Client: How does an antibody grip a surface that mixes positively charged arginines with oily side chains, spread over helices and loops? The target is a DUF3791 domain-containing protein from Bacillota.

Target sequence: MLSVRSVGKKCRKNGEESDERTEKKISFTVACVNEFARRHNIGIQESFRYLFRFKGIDFIKENYEVEHTLDFETIVEDFGILCRKNGGIL

Starting antibody Fv: VH: QVQLVQSGAEVKKPGASVKVSCKASGYTFLNYAINWMRQAPGQGLEWMGWIYPSKGYTTYADKFQGRVTFTLDTSISTAYMELSRLRSDDTAVYYCARQTVTTPEGLDYWGQGTLVTVSS VL: DVVMTQSPLSLPVTLGQPASISCRSSQSLVHSDGETGLHWYLQKPGQSPQLLIYLVSNRASGVPDRFSGSGSGTDFTLKISRVEAEDVGVYYCMQALQAPYTFGQGTKLEIK

Predicted starting complex, target first:
Amino acid sequence: MLSVRSVGKKCRKNGEESDERTEKKISFTVACVNEFARRHNIGIQESFRYLFRFKGIDFIKENYEVEHTLDFETIVEDFGILCRKNGGIL
Amino acid sequence: QVQLVQSGAEVKKPGASVKVSCKASGYTFLNYAINWMRQAPGQGLEWMGWIYPSKGYTTYADKFQGRVTFTLDTSISTAYMELSRLRSDDTAVYYCARQTVTTPEGLDYWGQGTLVTVSS
Amino acid sequence: DVVMTQSPLSLPVTLGQPASISCRSSQSLVHSDGETGLHWYLQKPGQSPQLLIYLVSNRASGVPDRFSGSGSGTDFTLKISRVEAEDVGVYYCMQALQAPYTFGQGTKLEIK
Repeated sequence: MLSVRSVGKKCRKNGEESDERTEKKISFTVACVNEFARRHNIGIQESFRYLFRFKGIDFIKENYEVEHTLDFETIVEDFGILCRKNGGIL
Repeated sequence: QVQLVQSGAEVKKPGASVKVSCKASGYTFLNYAINWMRQAPGQGLEWMGWIYPSKGYTTYADKFQGRVTFTLDTSISTAYMELSRLRSDDTAVYYCARQTVTTPEGLDYWGQGTLVTVSS
Repeated sequence: DVVMTQSPLSLPVTLGQPASISCRSSQSLVHSDGETGLHWYLQKPGQSPQLLIYLVSNRASGVPDRFSGSGSGTDFTLKISRVEAEDVGVYYCMQALQAPYTFGQGTKLEIK
């Protein structure tokens, strides 16, 4: 029961993530990188490097709660806009 | 071999417009951005913006926003820069140059330059 | 806008001697991935600029190994270990971290 674990784990009240939620964030990040690669017809490593360089990975981490509820077309468009504001061209 | 070939020199009066072409060869035109720079006589380099042919995305330096337009004819691998409402301080050599888009690692190939002279 | 400041602006050098050109930026040029968006160009008399060094220290294709780049953050240096007659021209640093891309004022290298 989460309530029993909450009593034993002070950090949960302070916003620390569970292992399950962290795993979901990682899976979402991987999916975003893959979809961005597909959209721009680039390799997966190239996509990750680009998103990392131009603050796309930071955007995913900071906006997970909203972005993971959207379709990938919208998500990839948001990445494009954000990265271009930070020096990207894609 | 990668090559960017620009149109010839132009002489214009104040208030006119000029359109400079940049024809690319030796690489896949859609895969690289084209940057535009200018250099007034005896002065340094000034960046004007870029266009990315695959998507048509453009970025203009604020100084030129509203006066400069970048366009493409992808069927002939050519980029264009049009500068309107010319003034005498627009006299410069205008350059196009290529840039990688996934890792913007400098401007690796430059056109030969186009002298635009604006005089009354 | 990121201001790029070069020194010296004029650099007379004896053939065969080393040369060093400094470039400073008004803010860090480091991308989120740790790479640094600083590039060097040489404009020989009557020619278009040509890429010399990209991302601080990588020589462009065909650039002799007597050219080297170094630096980090906001302070950068281009070095020529032994100046040759063909090295005459104006050297520019450029930042491409963010739009607008900006150049230093240029350093004119001449043989004295």

Consultant: It has to cover the hydrophobic groups while leaving the charges with partners or access to water. All structures and binding changes here are computed predictions, with no measurement to confirm them. HC and LC mark the antibody's heavy and light chains, each numbered sequentially rather than by an antibody scheme.

Client: What does LC D33E do in CDR-L1?

Consultant: It gives a predicted loss, so the starting design stays. The aspartate forms salt bridges with target R49 and R53 and rests against F52 and R53. Glutamate carries the same charge one carbon farther out, which may spoil the fit, but this mutant cannot be placed reliably enough to tell.

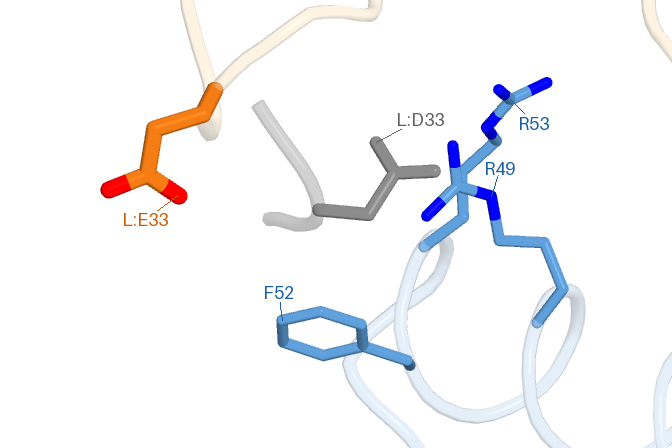
LC D33E laid onto the earlier design's pose near target R49, F52 and R53, with the old side chain gray, the new one orange and target residues blue. Here and below, any dashes link polar atoms that lie close in one sampled model; the text follows the consensus of the predictions, so the two can differ.

Client: And LC H31Y, in the same loop?

Consultant: Predicted binding is improved, making this the best design so far. Both rings lie against target R53 and F54. The larger tyrosine probably covers the arginine's flat charged group and the neighboring aromatic ring more fully.

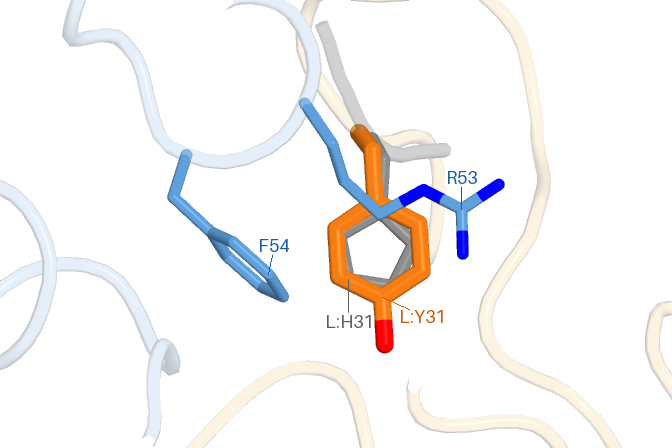
LC H31Y beside target R53 and F54.

Client: What about LC S32E next door?

Consultant: Predicted binding is about unchanged, and serine stays. Its hydroxyl hydrogen-bonds to the backbone of target F52, R53 and K55. Glutamate leans on those residues instead and keeps the backbone-to-backbone bond with R53, but approaches the like charge of target D58. These effects may cancel.

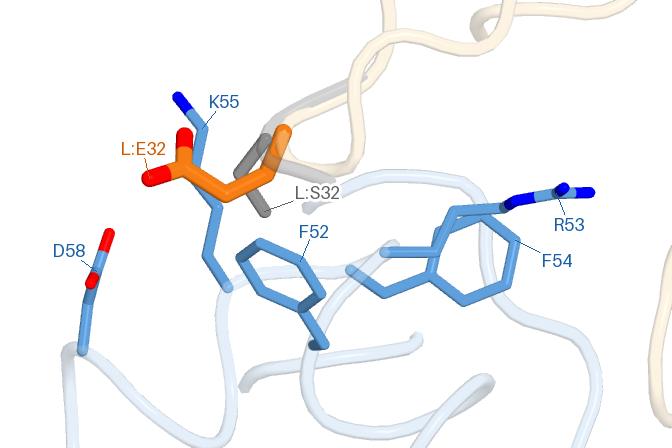
LC S32E with target F52, R53, F54, K55 and D58.

Client: How does HC W50V fare in CDR-H2?

Consultant: It is expected to hurt, and is dropped. Tryptophan presses against target I89, whereas valine makes no lasting contact, probably leaving that hydrophobic loop residue less covered. LC Y101 gains a hydrogen bond to the target G87 backbone, but those from HC T102 to target E46 and from the LC S32 side chain to the target R53 backbone disappear.

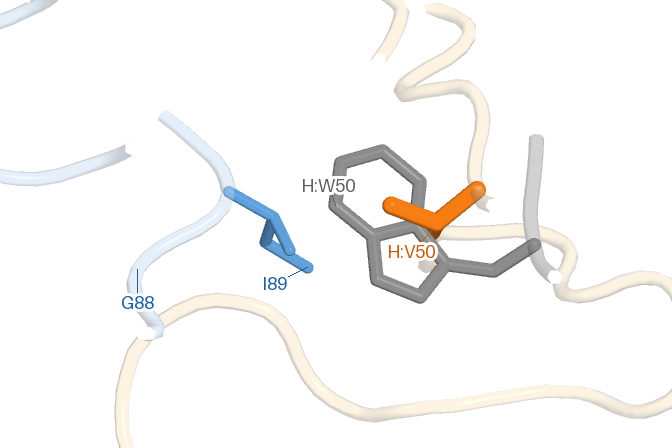
HC W50V near target G88 and I89.

Client: What if LC S32G removes that serine side chain?

Consultant: The prediction is essentially level, so serine is retained. Glycine loses the hydroxyl's hydrogen bonds but preserves the main-chain bond to target R53, suggesting that the side chain adds little overall.

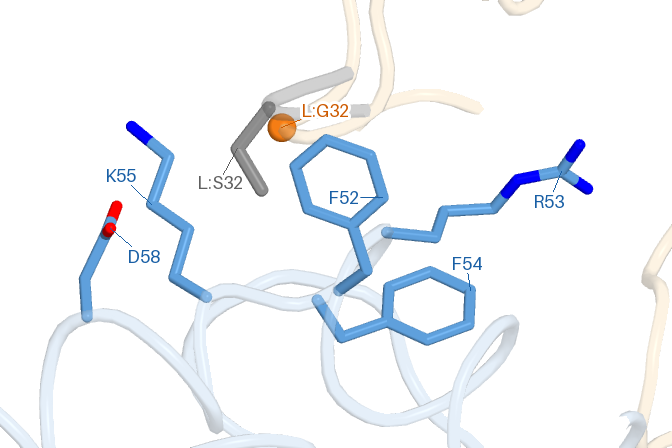
LC S32G with target F52, R53, F54, K55 and D58.

Client: And an acid in CDR-H3, HC T103E?

Consultant: It is expected to make little difference and is not kept. Threonine only grazes target R49 and R53, while glutamate forms a salt bridge with R49. Meanwhile, LC S32 loses a hydrogen bond to the target R53 backbone. The new charge pair may barely repay the cost of shedding water.

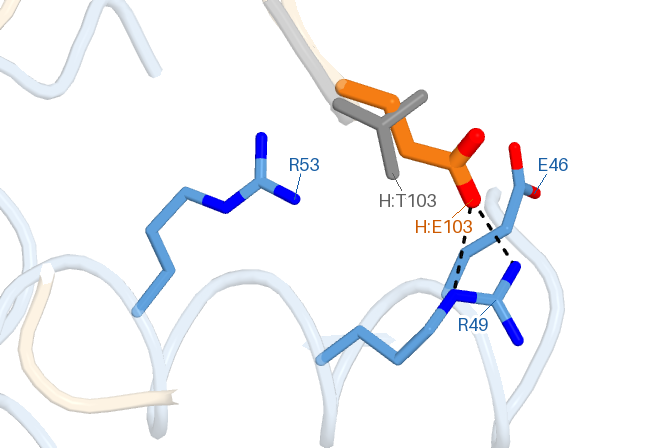
HC T103E near target E46, R49 and R53.

Client: What about its neighbor, HC P104V?

Consultant: This is a predicted gain, and it joins LC H31Y in the best design so far. Proline contacts target F54; valine reaches both F54 and I89, plausibly joining two hydrophobic patches. HC T103 also gains a backbone hydrogen bond to target R53, although HC T102 loses its packing against target E46.

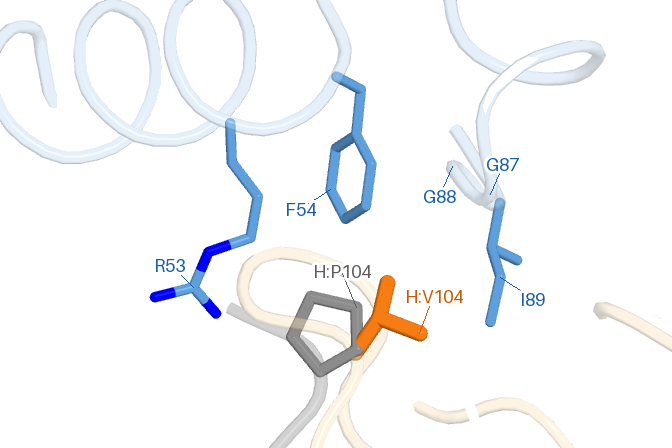
HC P104V with target R53, F54, G87, G88 and I89.

Client: What happens with LC D33R?

Consultant: Predicted binding is sharply reduced, so aspartate stays. The mutation replaces the salt-bridge partner of target R53 with another positive charge. Repulsion and extra length are likely causes, though the modelled pose is too uncertain to show new contacts.

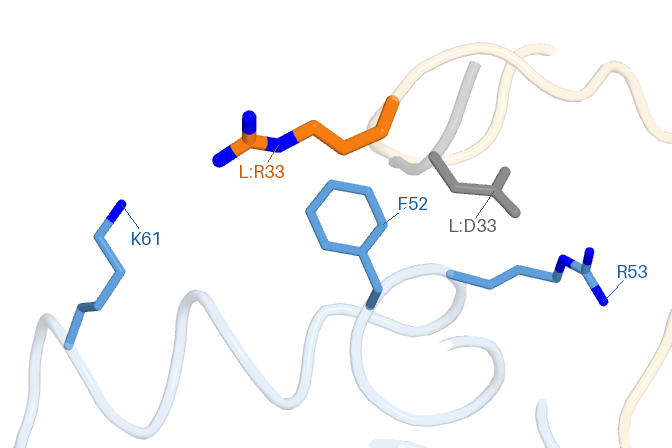
LC D33R near target F52, R53 and K61.

Client: How about LC S32D?

Consultant: It roughly ties with the best design so far and is left out. Aspartate trades serine's hydrogen bonds to the target F52 and R53 backbone for contact with F52 and a salt bridge to K55, while sitting near the negative D58. An unfavorable approach of HC K55 to target R39 also disappears. The exchanges appear to balance.

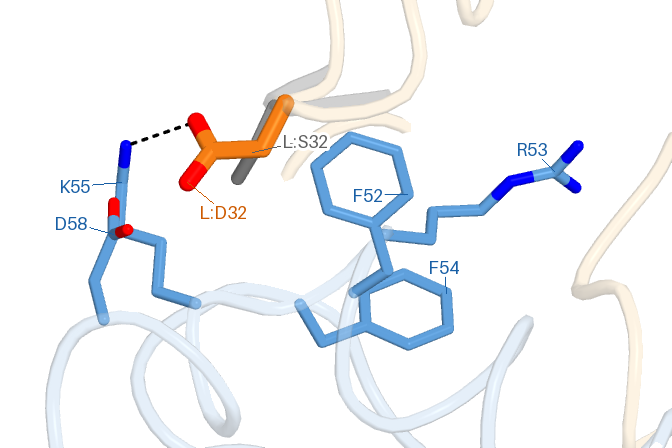
LC S32D with target F52, R53, F54, K55 and D58.

Client: What does LC L97F do in CDR-L3?

Consultant: It is expected to enhance affinity and is carried forward. Leucine and phenylalanine both merely brush target N86 and G87, so the contacts do not explain the result.

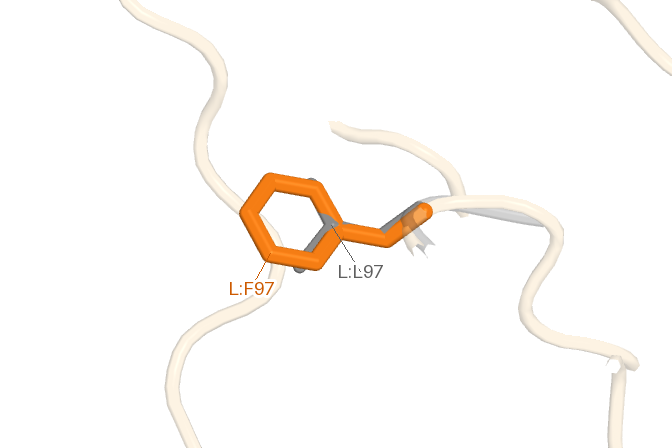
LC L97F, with no target residue close enough to be drawn.

Client: And the same swap in CDR-L2, LC L55F?

Consultant: Predicted binding hardly moves, so leucine remains. Phenylalanine settles against target R53, which leucine only skims. That arginine already has several antibody partners, and another may add little.

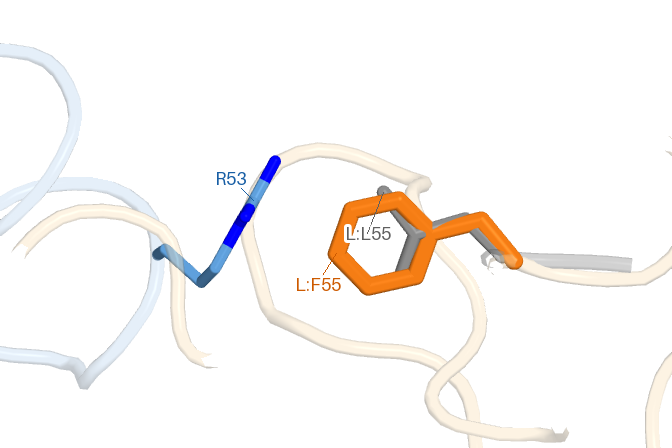
LC L55F beside target R53.

Client: What about HC A33M in CDR-H1?

Consultant: That brings a large predicted loss, and alanine is kept. Both side chains touch target I89, as do HC W50, Y52, Q99, V101 and V104. Methionine probably crowds a pocket that has room only for something small here.

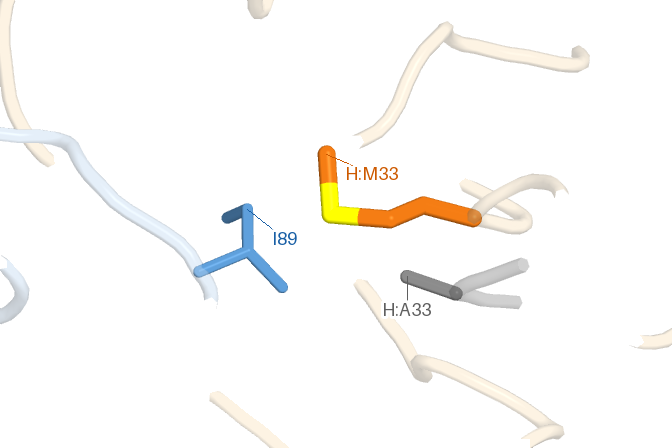
HC A33M beside target I89.

Client: How does LC Y31R compare?

Consultant: It is inferior by the score, so tyrosine stays. Arginine still lies against target R53 and F54, but puts a positive charge beside R53, a likely penalty. Target R53 also loses backbone hydrogen bonds from HC T103 and LC S32 and its contact with LC E35. New bonds from HC T102 to target R53 and HC K55 to the target R39 backbone apparently do not compensate.

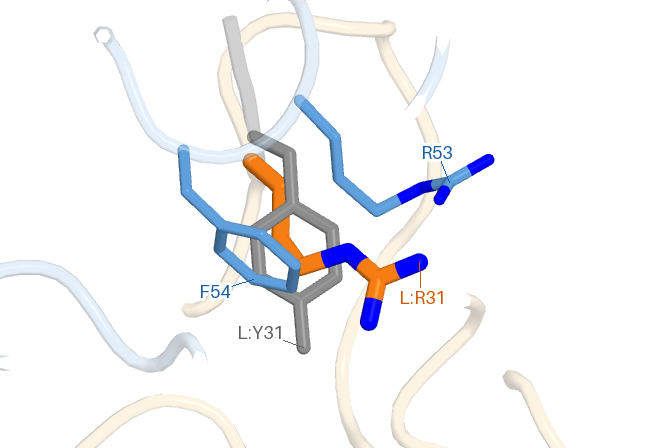
LC Y31R beside target R53 and F54.

Client: And HC Y57T in CDR-H2?

Consultant: No real change is predicted, and the mutation is not adopted. Tyrosine rests on target R84 and L90, while threonine has no persistent partner. Those contacts seem dispensable, unlike that of HC W50 in the same loop.

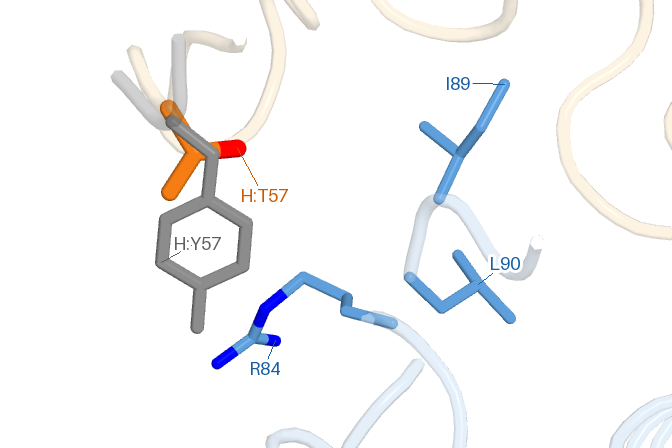
HC Y57T near target R84, I89 and L90.

Client: What does LC D33A do?

Consultant: It is expected to reduce affinity and is set aside. Alanine still touches target F52 and R53 but cannot form the salt bridge. LC E35 pairs with R53 instead, the backbone bond to R53 passes from HC T103 to HC T102, and HC V104 exchanges target I89 for R53. This rearrangement seems an incomplete substitute for aspartate.

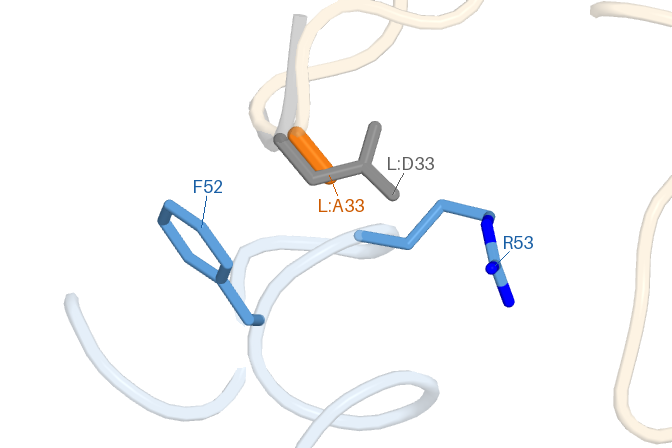
LC D33A near target F52 and R53.

Client: What about HC V101W in CDR-H3?

Consultant: The mutant is far inferior by the score, so valine stays. Valine fits against target I89 and L90. Tryptophan keeps L90 and reaches target I42, E46 and Y50, but both it and HC V104 lose I89. The bulky ring probably disrupts the fit around I89, despite touching more of the target.

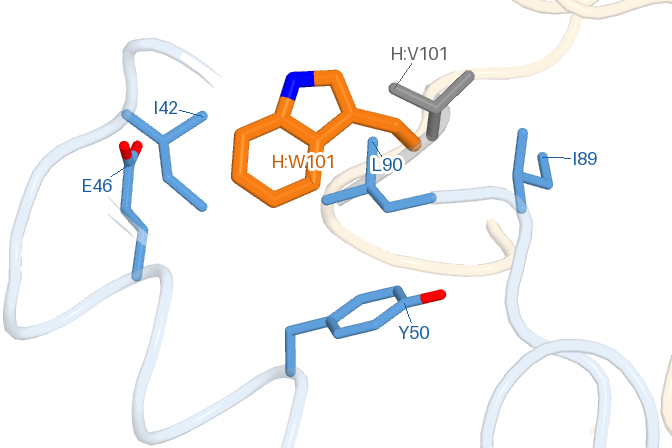
HC V101W with target I42, E46, Y50, I89 and L90.

Client: And LC D33Q?

Consultant: Predicted binding is greatly reduced, and aspartate is retained. Glutamine contacts target R49, F52 and R53, but offers R53 a hydrogen bond in place of a salt bridge. The surroundings shift much as with alanine, including the loss of HC V104's contact with target I89. Since glutamate and alanine also fall short, both short length and negative charge appear to matter.

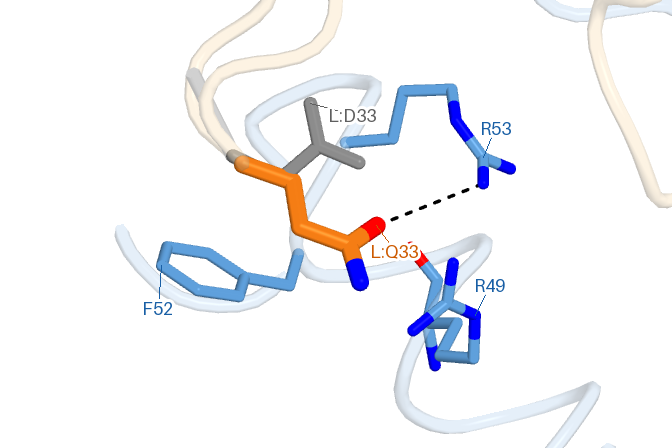
LC D33Q near target R49, F52 and R53.

Client: Which design is best overall?

Consultant: The one combining LC H31Y, HC P104V and LC L97F, whose predicted binding is greatly improved over the start.

Its sequence: VH: QVQLVQSGAEVKKPGASVKVSCKASGYTFLNYAINWMRQAPGQGLEWMGWIYPSKGYTTYADKFQGRVTFTLDTSISTAYMELSRLRSDDTAVYYCARQTVTTVEGLDYWGQGTLVTVSS VL: DVVMTQSPLSLPVTLGQPASISCRSSQSLVYSDGETGLHWYLQKPGQSPQLLIYLVSNRASGVPDRFSGSGSGTDFTLKISRVEAEDVGVYYCMQAFQAPYTFGQGTKLEIK

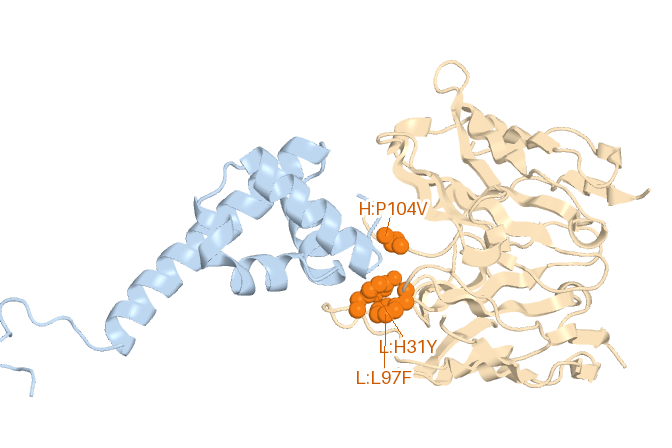
The whole final complex, with the target pale blue, the antibody pale orange and the side chains of LC H31Y, HC P104V and LC L97F as orange spheres.

Client: So what does this target want from a binder?

Consultant: The predictions favor a close hydrophobic fit around target I89: a small HC A33, a broad aromatic HC W50, and compact valines at HC 101 and 104, the latter also reaching target F54. Around target R53, they favor the short acid LC D33 and a tyrosine at LC 31. Phenylalanine is preferred at LC 97, for no evident structural reason.

LC 32, LC 55, HC 57 and HC 103 tolerate the substitutions tried, with no predicted benefit even from added salt bridges. The changes to avoid, by these predictions, are bulk at HC 33 or 101, a small replacement for HC W50, positive charge at LC 31 or 33, and lengthening or neutralizing LC D33.